The target is a PPM-type phosphatase domain-containing protein from Bacillota.

Target sequence: MRVCGNTDIGRTRTTNEDDYCIARNDMGDWIALVCDGIGGSAAGEIASNIATTCVYNEFMKSPALEKDYQVESWVQNVLNKANDEIYSRSLHNIKQRGMGTTCVGTIITRRAAYIFNVGDSRLYANYSDGFIQMSEDHSVIAQLMREGKISKEESRTHAQRNTLTSALGVWKVFRMDMHKIDPNFRHLLLCSDGLHGYVNENVIEEIVKDERLSLSEKVNFLISKANQAGGADNCTIVLLEKEAGERP

Starting binder sequence: MKERAYVEKRELLEDAAYKQFKAQNPDLDDDEVEELMYDWFDEQQSKRVKEYRAQGLTDAQIADIFDRRLDQAVENPGSPLLLEIMFDPKKR

Every structure and binding effect described here comes from computer prediction, not from measurement.

What happens when the starting binder receives K2Y+V7T+A63F?

Result: Computed binding holds steady, and the parent stays. Binder loop residue 2 trades its salt bridge with target D120 for contacts with I38, T163 and the N162 backbone. T7 only grazes the target around G98, while F63 reaches beyond V173 to T165, S166, V170 and W171. The pose shifts, and gains and losses may cancel.

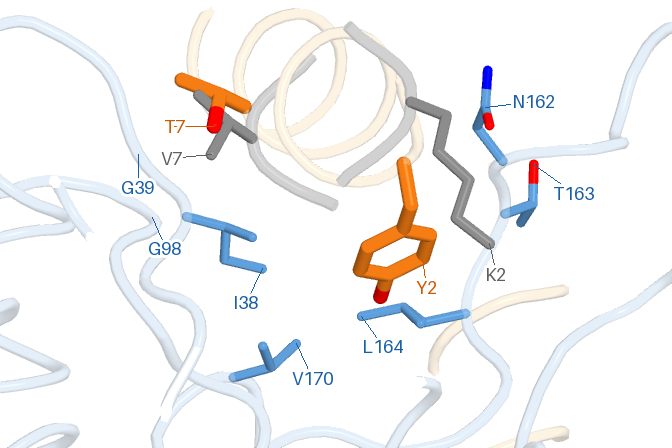
K2Y and V7T near target I38, G98, N162 and L164, with old side chains gray, new ones orange and target residues blue. Here and below, any dashes link polar atoms that lie close in one sampled model; the discussion ignores those that don't recur across predictions.

How does R10F, in the binder's first helix, fare?

Result: Predicted affinity rises sharply, and this variant becomes the parent. Arginine made a hydrogen bond to the backbone of target V170; phenylalanine lies against G98, V170 and W171. That largely nonpolar patch probably suits a ring better than a charge. Elsewhere, binder Y38 gains contact with target H92 and R97, and binder D39 hydrogen-bonds to H92.

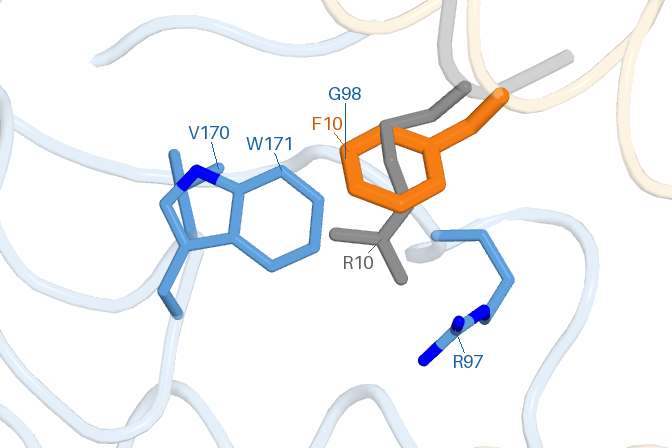
R10F beside target G98, V170 and W171.

What does Y38E do in the second helix?

Result: Predicted affinity is about the same, so the parent is kept. Tyrosine rested on target H92 and R97; glutamate touches L91 and forms a salt bridge with R97, while binder D39 loses its bond to H92. Charge pairing apparently makes up for the lost contacts.

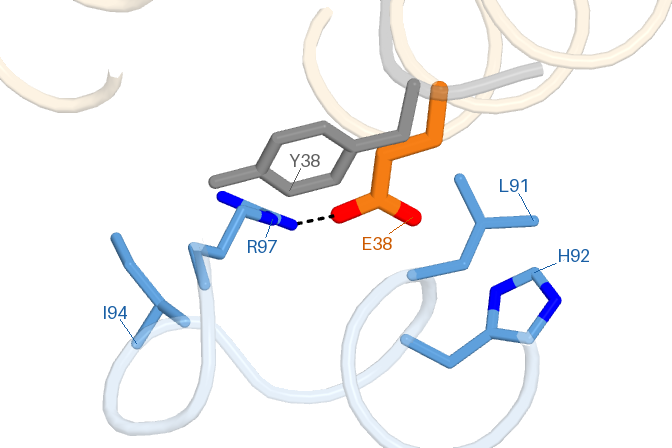
Y38E with target L91, H92 and R97.

What follows from Y6F+D42E+A60S?

Result: Computed binding goes down steeply, and the set is dropped. Binder F6 adds target L164 and S166 to tyrosine's partners, I38 and V170, and S60 still meets R175. The longer E42 keeps the salt bridge to target K172 but loses Y87 and L91, and the hydrogen bonds from binder D39 and S46 disappear. Disruption along the second helix is a plausible cause, though no substitution is tested alone.

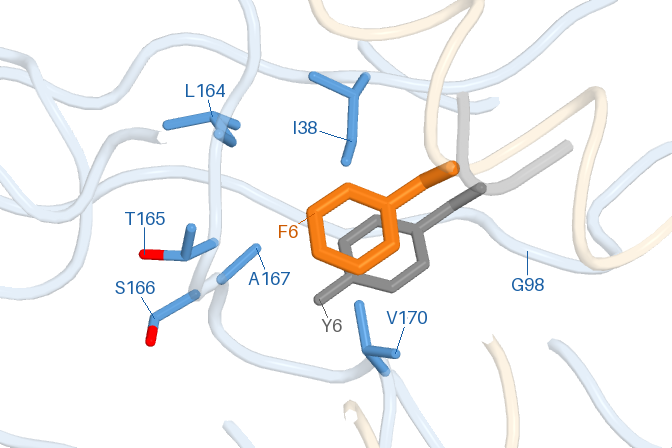
Y6F among target I38, L164, S166 and V170.

How does the parent respond to V7T+F10L+F66V?

Result: The combination is computed to be strongly unfavorable and is discarded. No reliable bound structure emerges, so the new contacts are unknown. In the parent, binder V7 meets target G39 and G98, and both F10 and F66 touch W171. Removing both rings may leave that tryptophan poorly covered.

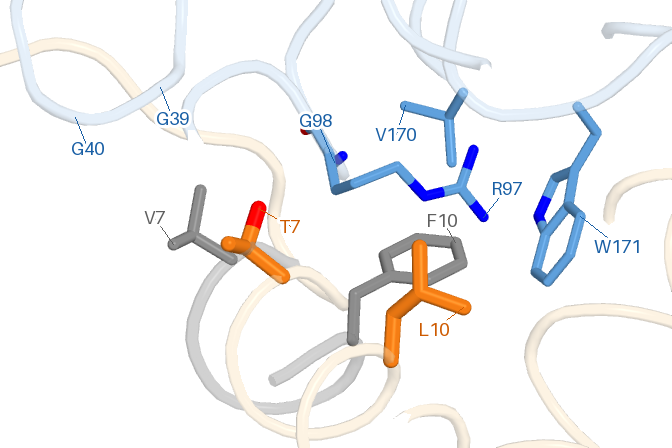
F10L and V7T, laid onto the parent's pose, near target G39, G98 and W171.

What about F10W by itself?

Result: Predicted affinity falls a long way, and F10 stays. Tryptophan still touches target G98 and W171 but loses V170, and binder D39 and S46 lose their hydrogen bonds to target H92 and K172. The larger ring probably fits less well and nudges the binder out of position.

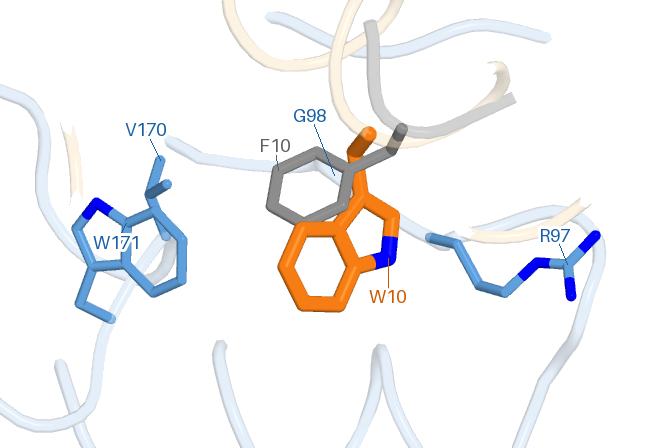
F10W next to target G98, V170 and W171.

What is the effect of M1S at the binder's N-terminus?

Result: Computed binding hardly moves, and the substitution is not kept. Methionine had no lasting contact. S1 hydrogen-bonds through its backbone to target R13 and D233, and also bonds to the G37 backbone. Bonds at a mobile chain end may barely repay the cost of ordering it and displacing water.

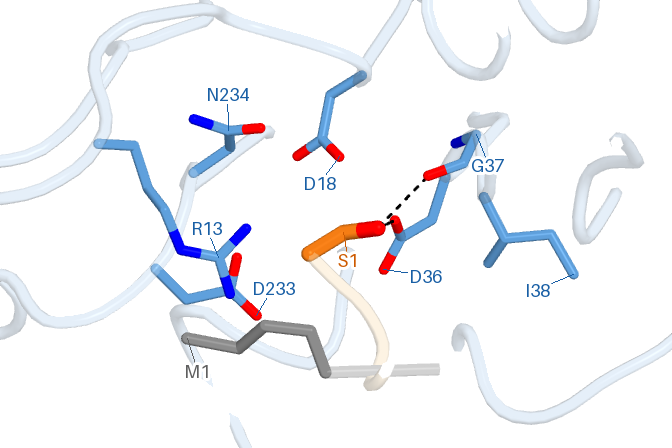
M1S near target R13, G37 and D233, with the old binder laid onto the new pose.

Where does F10L+D42E+F66L lead?

Result: Computed binding goes far down, leaving the parent in place. Binder L10 only brushes target G98 and W171, though L66 retains its W171 contact. E42 keeps L91 and K172 but again loses the hydrogen bond to Y87. Leucine may underfill the site at position 10, but the blame cannot be divided among these substitutions.

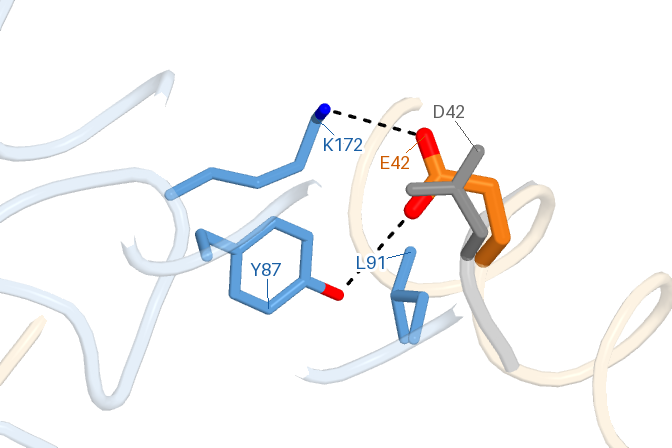
D42E with target Y87, L91 and K172.

What comes of E14K+E35I+Y38E?

Result: Predicted affinity stays roughly level, and the parent is retained. Binder K14 replaces a salt bridge to target R97 with a like charge nearby, but binder E38 and D15 now both pair with that arginine, which may compensate. Position 35 skims target H92 before and after.

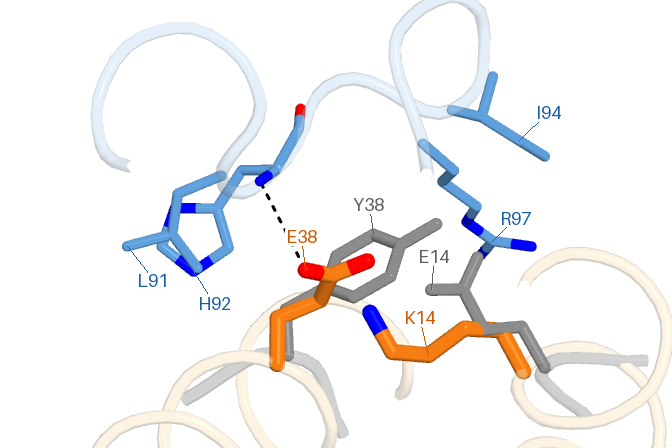
Y38E and E14K around target H92 and R97.

What happens with F10S+A60M+F66E?

Result: Predicted affinity falls steeply, and none is carried forward. The complex cannot be modelled with confidence. In the parent, binder A60 touches target R175, while F10 and F66 contact W171. A small polar residue and an acid are probably poor replacements for those rings, although their separate effects are unknown.

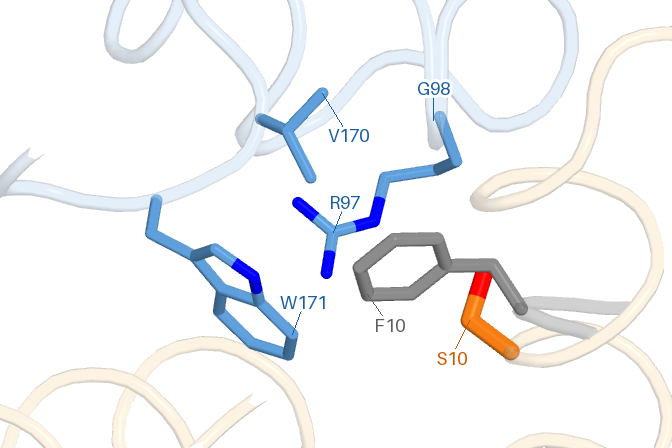
F10S, laid onto the parent's pose, by target G98, V170 and W171.

How does D59K, in the third helix, compare?

Result: It is computed to be unfavorable, so D59 remains. Both side chains touch target V173, and the only contact lost is between binder Y38 and target H92, which explains little. Lysine may be unwelcome on a stretch of target that carries the positive K172 and R175.

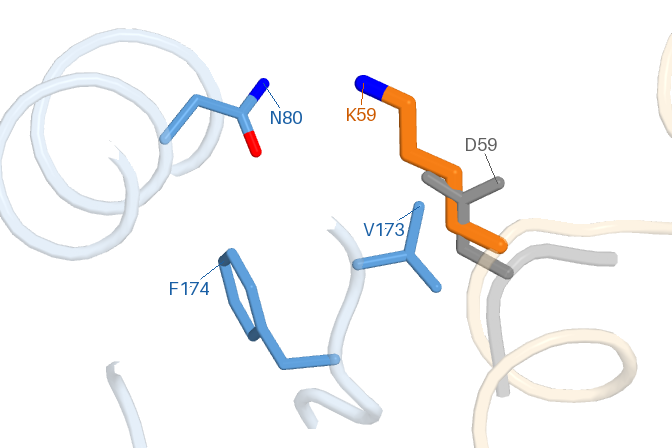
D59K near target V173 and F174.

What does E14Q+Q45D+D59M bring?

Result: Computed binding goes down markedly, and the parent stands. Binder Q14 loses the salt bridge to target R97, and M59 adds contact with F174. The shorter D45 pairs with R97 and still bonds to Y87, but gives up W171 and the hydrogen bond to the K172 backbone. Binder D39 and D42 also lose hydrogen bonds. Glutamine's reach may matter here, though it is not tested separately.

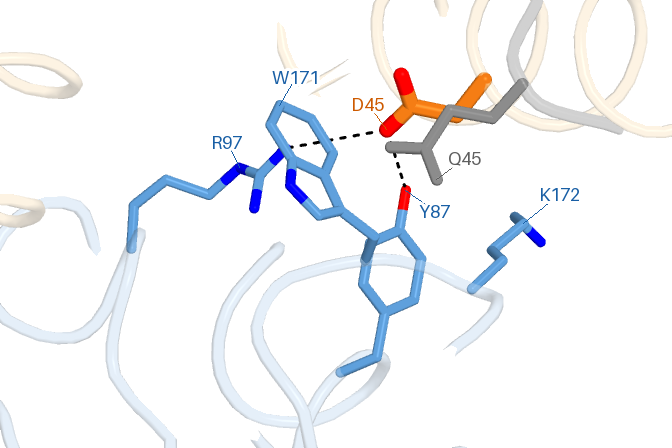
Q45D amid target Y87, R97, W171 and K172.

What do Y6W+Y52W+D67N do together?

Result: Computed binding goes up, and this variant is the new parent. Binder W6 keeps target I38 and V170 and spreads across L164, T165, S166 and A167. N67 preserves the hydrogen bond to W171 and adds one to the T165 backbone, as an amide can donate where a carboxylate cannot. Position 52 has no stable contact either way. The broader ring and added bond are plausible contributors, but neither is isolated.

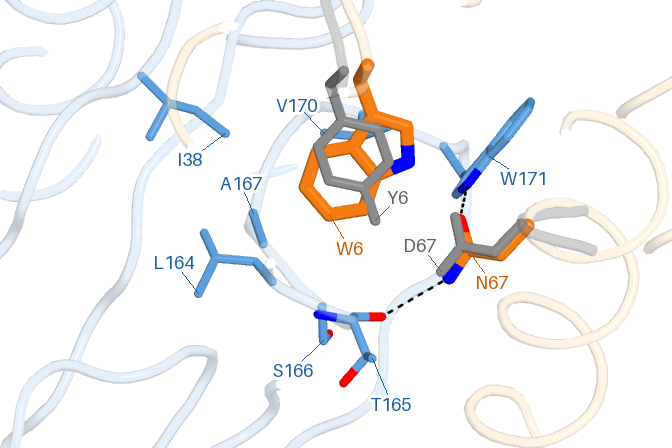
Y6W and D67N with target I38, L164, T165, V170 and W171.

How does R53T affect the binder?

Result: Predicted affinity is essentially unchanged, and the parent is kept. Arginine only grazed target V173, and threonine makes no persistent contact, so there was probably little to lose.

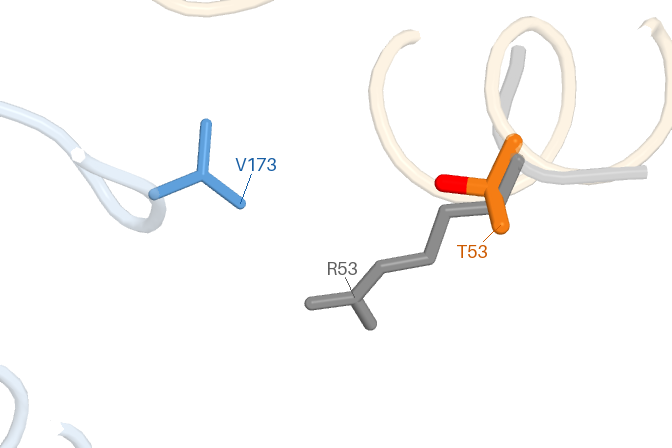
R53T near target V173.

What is the outcome of E3N+E11K+L13F?

Result: The set is computed to be about neutral and is not adopted. Binder residue 3 exchanges contact with target I38 for a faint touch on N162. Binder positions 11 and 13 never steadily engage the target, which may explain their tolerance.

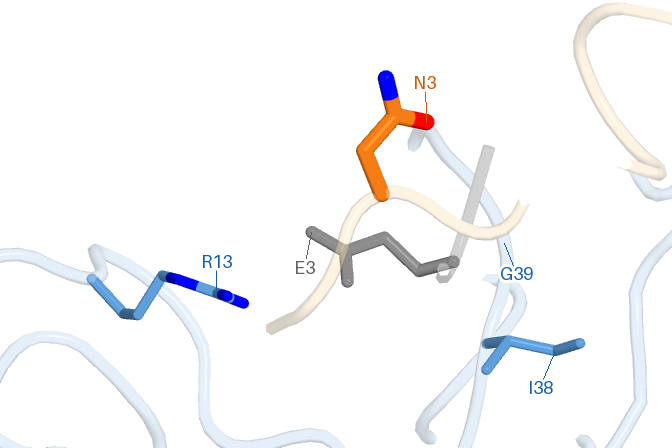
E3N near target R13, I38 and G39.

The best design overall comes from step 13 and carries Y6W+R10F+Y52W+D67N. Its modelled interface is confident, and its predicted affinity is far above that of the starting binder.

Final binder sequence: MKERAWVEKFELLEDAAYKQFKAQNPDLDDDEVEELMYDWFDEQQSKRVKEWRAQGLTDAQIADIFNRRLDQAVENPGSPLLLEIMFDPKKR

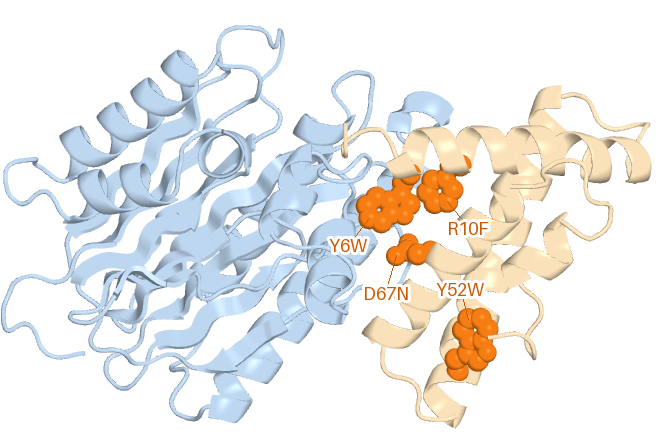
The whole final complex, with the target pale blue, the binder pale orange and side chains that differ from the start as orange spheres.

For this target, the predictions favor aromatic cover around V170 and W171. The clearest preference is phenylalanine at binder position 10, which outperforms both arginine and tryptophan. Binder W6 spans target I38 and L164 to A167, and N67 bonds to T165 and W171, although these two are supported only as part of a set. Binder F66 and L70 add nonpolar contact with W171, while V49, I62 and A63 meet V173.

Around that core, the predictions favor keeping binder D42 and Q45, whose length and polar groups suit target Y87 and K172, and an acidic partner for target R97, supplied by E14. Binder position 38 accepts tyrosine or glutamate, and positions 1, 3, 11, 13 and 53 tolerate the changes tried. The substitutions to avoid are F10W and D59K and, less certainly because they come in combinations, smaller residues at binder positions 10 and 66, D42E and Q45D.